User: The site on this target, a PilZ domain-containing protein from Novosphingobium, features a phenylalanine on a strand, with acidic residues nearby. How does my 64-residue minibinder meet it?

Target: MTTGRRGNGRLHVRLPARLVTHTATRQVVLSDLSCNGARVLMHEPLAIGCEVVLEWDRFDAFGTVVWCHADRSGIAFIDPVEKAVLIATRALDDRARLPQDRELVRQVAKRWVEGSARL

Starting binder: DEEILAEIREYERYRRLLRDIIRRLRAQSGDGELSDETRRVIRLLRRIIRRFDPRIEELKAELQ

Here is the predicted structure of the unmutated complex.
């Protein structure tokens, strides 16, 4: 944990992602990523201390939920992600900002936020 | 040394947890074919477990 846990930067992104838990897989939006953790947007928060695998594109990270506030949750990684993963994730987010890809990501995030209002 | 031992215990606990999840996923499918999603999740969990093993060995070497 001491090796590679140091965060050198934080990406602000908006990418579709999944949280895999003991009981279920949830669709979420990855909104921030660093070597040591992530922030996700999700409709129903998970309990603090819950073990999760965060999965986005071809990458994954294992960690625990360390805070939640409204529809936002923070995940601390057990094993820090490499800087190469951050660089690749930046490139994914840049491509997602193209009109067609950006609209898809916005629709996923919008559906998550609006889902609770419809029910 | 206490910090190193605690870190080893955490990785070992998480490895056991992930192996248990895989076991449950296989059992829930019965004797039939695993769904594509279940197979994908099992592959994901196995990949994460494989990353834990060398980390545990490195930590044990530091302890000695």
């Amino acid at each position: 944990m001491t090796t590679g846990r140091r965060g050198n930067g934080r990406l602000h992104v908006r990418l579709p992602a999944r949280l895999v838990t003991h009981t279920a897989t949830r669709q979420v939006v990855l909104s921030d990523l660093s070597c040591n953790g992530a922030r996700v947007l999700m409709h129903e928060p998970l309990a603090i201390g819950c073990e999760v695998v965060l999965e986005w594109d071809r990458f994954d990270a294992f960690g625990t939920v360390v805070w939640c506030h409204a529809d936002r949750s923070g995940i601390a990684f057990i094993d820090p992600v490499e800087k190469a993963v951050l660089i690749a994730t930046r490139a994914l987010d840049d491509r997602a900002r193209l009109p067609q890809d950006r609209e898809l990501v916005r629709q996923v995030a919008k559906r998550w936020v609006e889902g609770s209002a419809r029910l | 040394d206490e910090e190193i031992l605690a870190e080893i215990r955490e990785y070992e606990r998480y490895r056991r947890l992930l192996r248990d999840i895989i076991r449950r996923l296989r059992a829930q499918s019965g004797d039939g074919e695993l769904s594509d999603e279940t197979r994908r999740v099992i592959r994901l969990l196995r990949r994460i477990i494989r990353r834990f093993d060398p980390r545990i060995e490195e930590l044990k070497a530091e302890l000695q």

Advisor: Two binder helices gather Tyr14, Leu18, Ile48 and Phe52 around that residue, the target's Phe62, while binder arginines pair with the target's Glu51, Glu55 and Asp60. All structures and outcomes here are computed predictions, untested by experiment.

User: Taking that as the baseline, does E37F+R55K retain less affinity?

Advisor: Yes, far less is predicted. The binder's Glu37 forms a salt bridge with target Arg18, which phenylalanine cannot do, while its Arg55 only grazes target Asp79. The mutant cannot be placed reliably, so blaming the lost bridge is an inference.

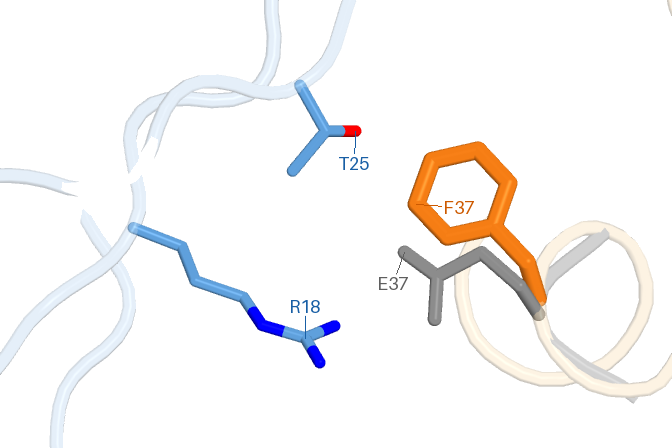
E37F is overlaid on the earlier pose, with the old side chain gray, the new one orange, and target Arg18 and Thr25 blue. Dashes in these pictures mark polar contacts in a single prediction; the text counts only contacts that most of the models share.

User: Does the binder bind better with Y14L+L18M?

Advisor: No, it is predicted to bind worse. In the baseline, binder Tyr14 lies against target Glu51, Phe62 and Ile78, and binder Leu18 also meets Phe62. The replacements may fit that surface less well, but their placement is uncertain.

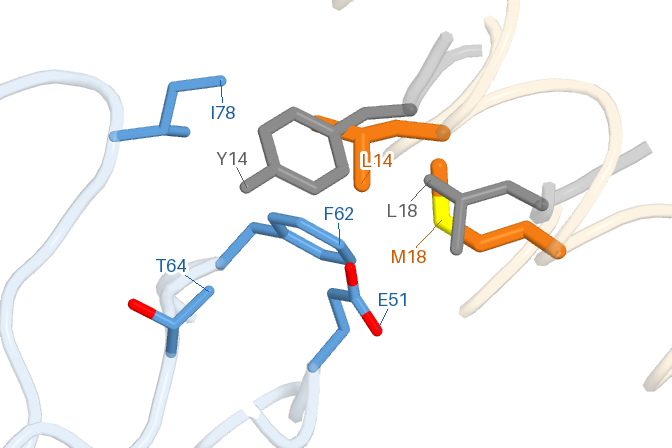
Y14L+L18M is shown with target Glu51, Phe62, Thr64 and Ile78.

User: Is L17R+F52Q predicted to improve on the baseline?

Advisor: No, it is a large step backward. The binder's Leu17 rests against target Glu51, and its Phe52 against target Phe62. Making both polar plausibly costs hydrophobic packing, though there is no dependable pose to check.

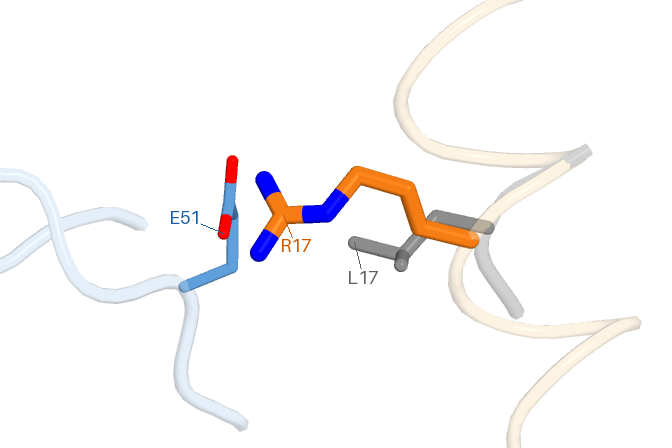
L17R is overlaid on the earlier pose beside target Glu51.

User: Does Y11T+R40K hold the target more tightly?

Advisor: Seemingly not; its predicted grip loosens greatly. Binder Tyr11 touches target Ile78 and hydrogen-bonds to Asp79, while binder Arg40 bridges to target Glu55. Shorter side chains might fall short of these partners, but the mutant's contacts are unresolved.

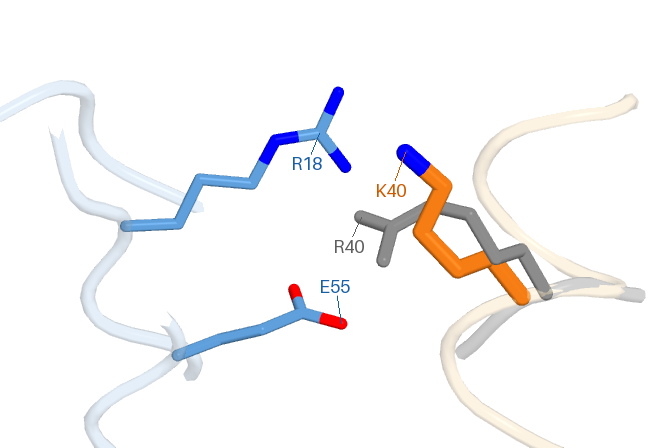
R40K is overlaid on the earlier pose near target Arg18 and Glu55.

User: Evaluate the effect of E7F+R40E on affinity.

Advisor: Predicted affinity drops sharply. Binder Glu7 hardly reaches target Met1. Reversing the charge of binder Arg40 could ease repulsion from target Arg18, but would also put an acid beside target Glu55, its former partner. Without a trustworthy pose, that trade remains conjecture.

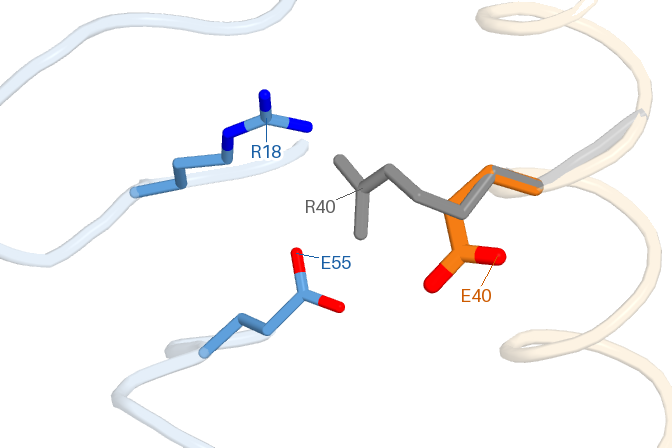
R40E is superimposed on the earlier pose with target Arg18 and Glu55.

User: Would E7V+R24F likely compromise the binder's hold?

Advisor: Yes, severely, according to the prediction. The binder's Glu7 and Arg24 only brush target Met1 and His22, respectively, and the mutant has no reliable placement. These contacts do not explain the loss.

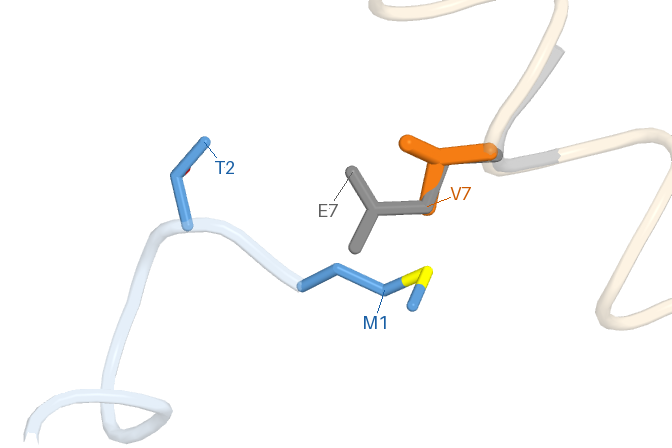
E7V is overlaid on the earlier pose near target Met1 and Thr2.

User: Does V41L+R55K retain less affinity than the baseline?

Advisor: No, it is predicted to hold more, and it becomes the baseline. Binder Val41 scarcely reaches target Val20 and Thr25, whereas the longer leucine settles against Val20. Binder Lys55 skims target Asp79 as the arginine does, and binder Tyr14 loses contact with target Glu51. Better hydrophobic packing is a plausible reason, although neither mutation is tested alone.

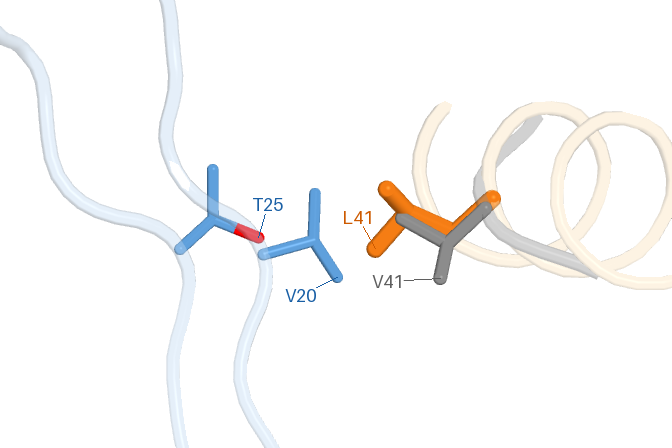
V41L is shown with target Val20 and Thr25.

User: Does the binder bind better with Y14K+I21Y?

Advisor: Yes, far better in the prediction, making this the new baseline. The pose shifts. Binder position 14 leaves target Phe62, keeps Ile78 and, as lysine, forms a salt bridge with Asp79. Binder position 21 moves from target His22 to Glu51 and Phe62.

Elsewhere, the binder's Arg24 pairs with target Glu51, its Leu25 meets target His22, and its Arg40 hydrogen-bonds to target Thr25, while its Tyr11 lets go of Ile78 and Asp79. The gain may reflect this whole rearrangement.

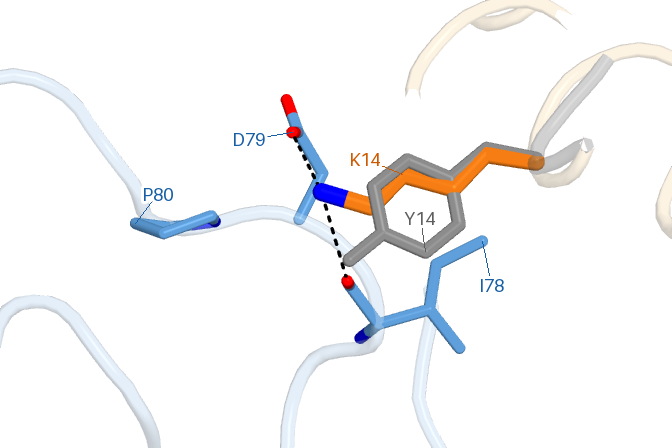
Y14K is shown with target Ile78, Asp79 and Pro80, the old binder overlaid on the new pose.

User: Is Y21I+R40H predicted to be an improvement?

Advisor: Yes, an improvement, and both mutations carry forward. The binder's restored Ile21 keeps the tyrosine's contacts with target Glu51 and Phe62, so this pose apparently needs no ring there. Binder position 40 trades a hydrogen bond to target Thr25 for histidine packing against Val20. Either change could account for the gain.

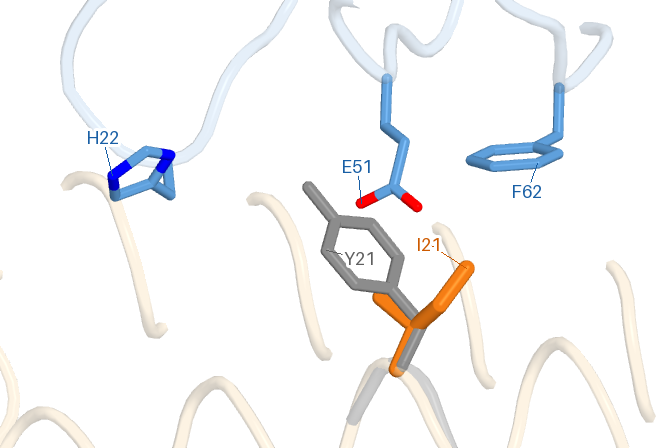
Y21I is shown with target His22, Glu51 and Phe62.

User: Does I42A+I48V hold on more tightly?

Advisor: Seemingly not; the modelled grip loosens. Binder Ile48 spans target Val53, Asp60 and Phe62, but valine, one carbon smaller, reaches only Phe62. Binder Lys14 also loses its packing against target Asp79. Binder position 42 has no lasting target contact either way, though alanine there could affect the binder's own fold.

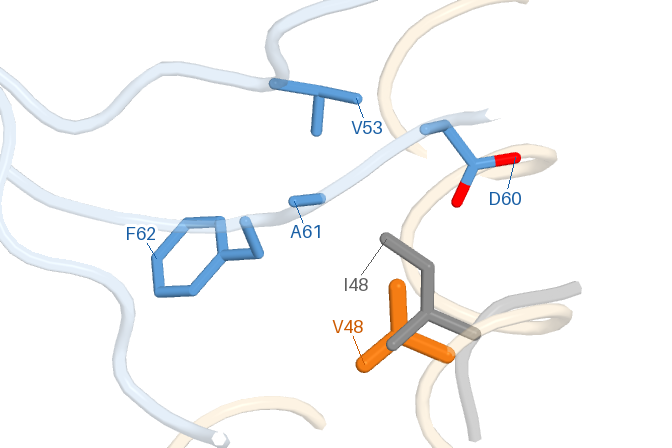
I48V is shown with target Val53, Asp60, Ala61 and Phe62.

User: What does L17F+L41T do to affinity?

Advisor: Computed affinity decreases. Binder Leu41 covers target Val20, Thr21 and His22; threonine keeps only Val20 and adds a hydrogen bond to target Arg18. The pose shifts, with binder position 17 moving from target Ile78 to His22, Glu51 and Phe62. New polar contacts form elsewhere, but apparently do not offset the losses, which include the salt bridge from binder Lys14 to target Asp79.

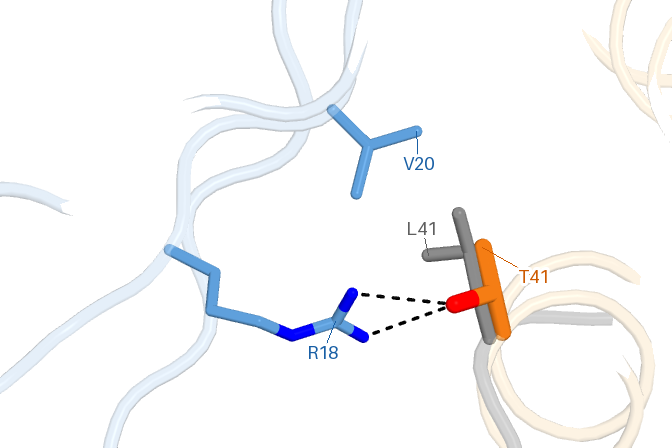
L41T is shown with target Arg18 and Val20, the old binder overlaid on the new pose.

User: Would K14H+F52Y likely compromise the hold?

Advisor: Unlikely; the predicted hold stays about the same, and the baseline is kept. Binder His14 preserves the lysine's packing against target Ile78 and Asp79, with a hydrogen bond replacing the salt bridge. Binder Tyr52 stays against Asp79 and adds its own hydrogen bond. Neutral donors may therefore serve this acid about as well as a charge.

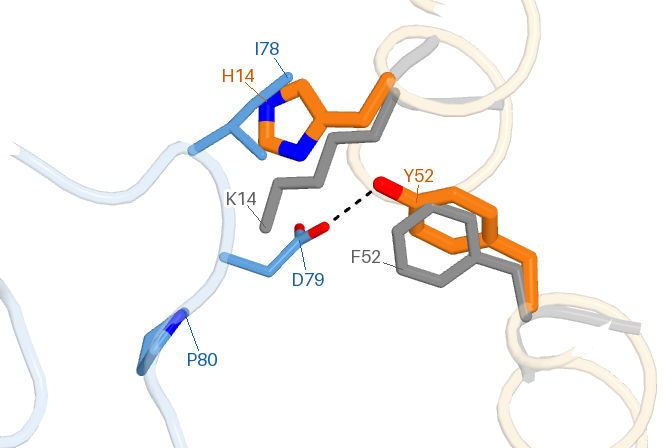
K14H+F52Y is shown with target Ile78, Asp79 and Pro80.

User: Does L18G+R51S retain less affinity?

Advisor: Yes, it is expected to retain less. Binder Leu18 contacts target Phe62, whereas glycine only skims Ile78 and generally destabilizes helices. Binder Arg51 holds target Asp60 through a salt bridge and a backbone hydrogen bond, both lost with serine. Either loss could matter, and binder Glu37's new contacts around target His22 apparently do not compensate.

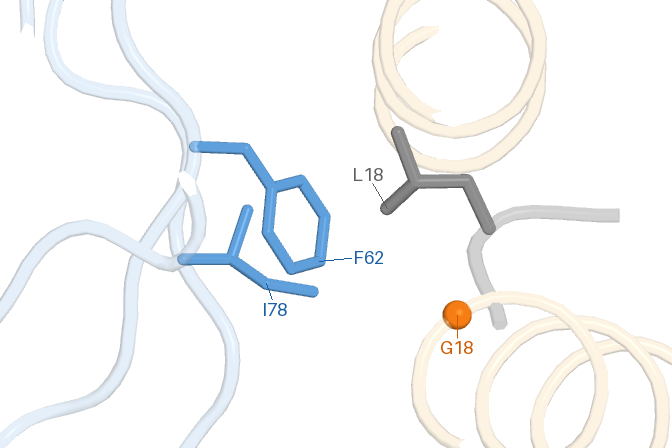
L18G is shown with target Phe62 and Ile78.

User: Is binding better with L41V+F52R?

Advisor: No, predicted binding is far worse. Valine at binder position 41 keeps target Val20 and Thr21 but loses His22. Binder Arg52 adds a salt bridge to that position's contact with target Asp79, while binder Lys14 loses its own, suggesting that the two compete. Binder Ile48 also slips off target Val53.

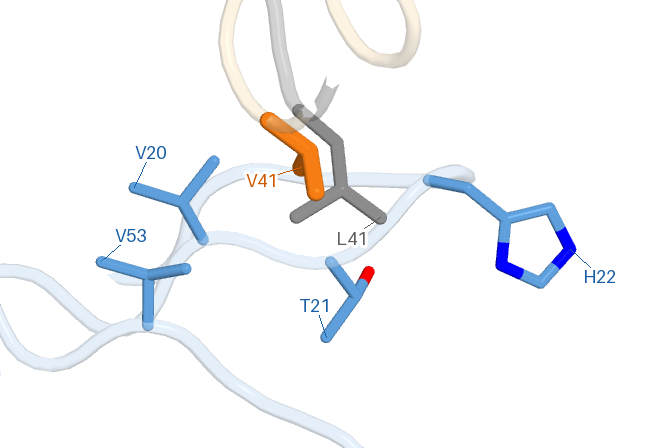
L41V is shown with target Val20, Thr21, His22 and Val53.

User: Is R15I+R16A predicted to improve on the baseline?

Advisor: No, it is a step backward. Neither binder position steadily touches the target before or after, so the contacts offer no explanation. An effect on the binder's fold, or reduced positive charge near an acidic site, is possible.

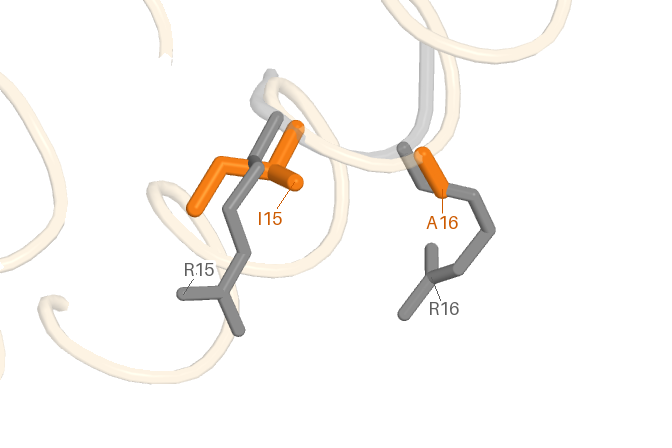
R15I+R16A is shown with the old binder overlaid on the new pose and no target residue near enough to draw.

User: Does E37K+L41V grip the target more tightly?

Advisor: Seemingly not; the computed grip is much looser. Binder Lys37 keeps the glutamate's contact with target Thr23 and adds Ala24. However, the binder's Val41 and His40 both lose target Val20, and its Thr38 loses a hydrogen bond to the backbone of target His22. This again suggests that leucine's reach matters, though the charge reversal may contribute.

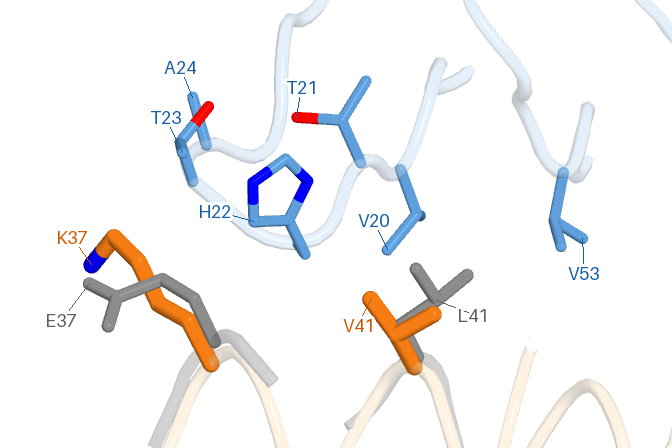
E37K+L41V is shown with target Val20, Thr21, His22, Thr23, Ala24 and Val53.

User: Evaluate the effect of L17F+I21T on affinity.

Advisor: Modelled affinity falls steeply. Binder Phe17 again leaves target Ile78 for His22, Glu51 and Phe62, while binder position 21 gives up Glu51 and Phe62 for His22. In the shifted pose, binder Tyr11 regains target Ile78 and Asp79, but the binder's Lys14 and Arg24 lose their salt bridges. Both Phe17 mutants shift, hinting that the ring favors a different seating.

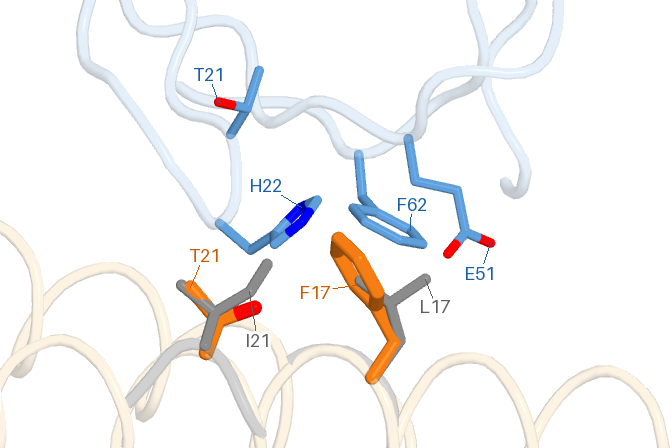
L17F+I21T is shown with target Thr21, His22, Glu51 and Phe62, the old binder overlaid on the new pose.

User: Which design is best overall?

Advisor: The one carrying Y14K+R40H+V41L+R55K, which is predicted to bind far better than the start and has a confidently modelled interface.

Final binder: DEEILAEIREYERKRRLLRDIIRRLRAQSGDGELSDETRHLIRLLRRIIRRFDPKIEELKAELQ

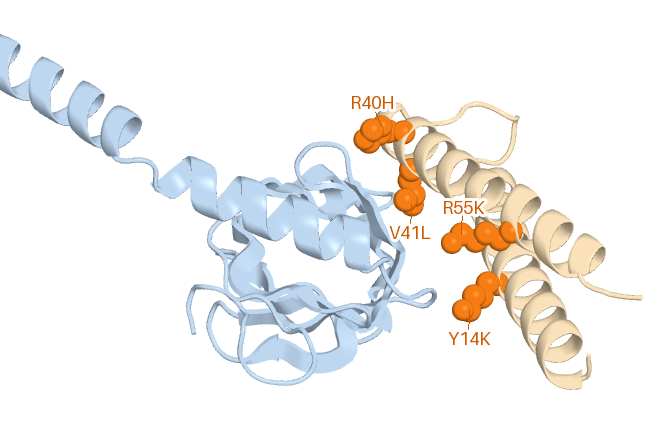
The final complex has the target pale blue, the binder pale orange, and side chains that differ from the start as orange spheres.

User: What does this target want from a binder?

Advisor: The predictions favor a hydrophobic center with a largely positive rim. The binder's Leu18, Ile21, Leu45 and Ile48 surround target Phe62, while its His40, Leu41 and Leu44 cover target Val20. Around them, binder Lys14 pairs with target Asp79, and likewise Arg24 with Glu51, Arg47 with Glu55 and Asp60, Arg51 with Asp60, and Lys55 with Glu82. Histidine at binder position 14 with tyrosine at 52 does about as well.

Because the mutations come in pairs, individual preferences are inferred. On the binder, the predictions argue against shrinking Leu18, Leu41 or Ile48, putting phenylalanine at 17, adding a rival positive charge at 52, or stripping away the arginines at 15, 16 and 51.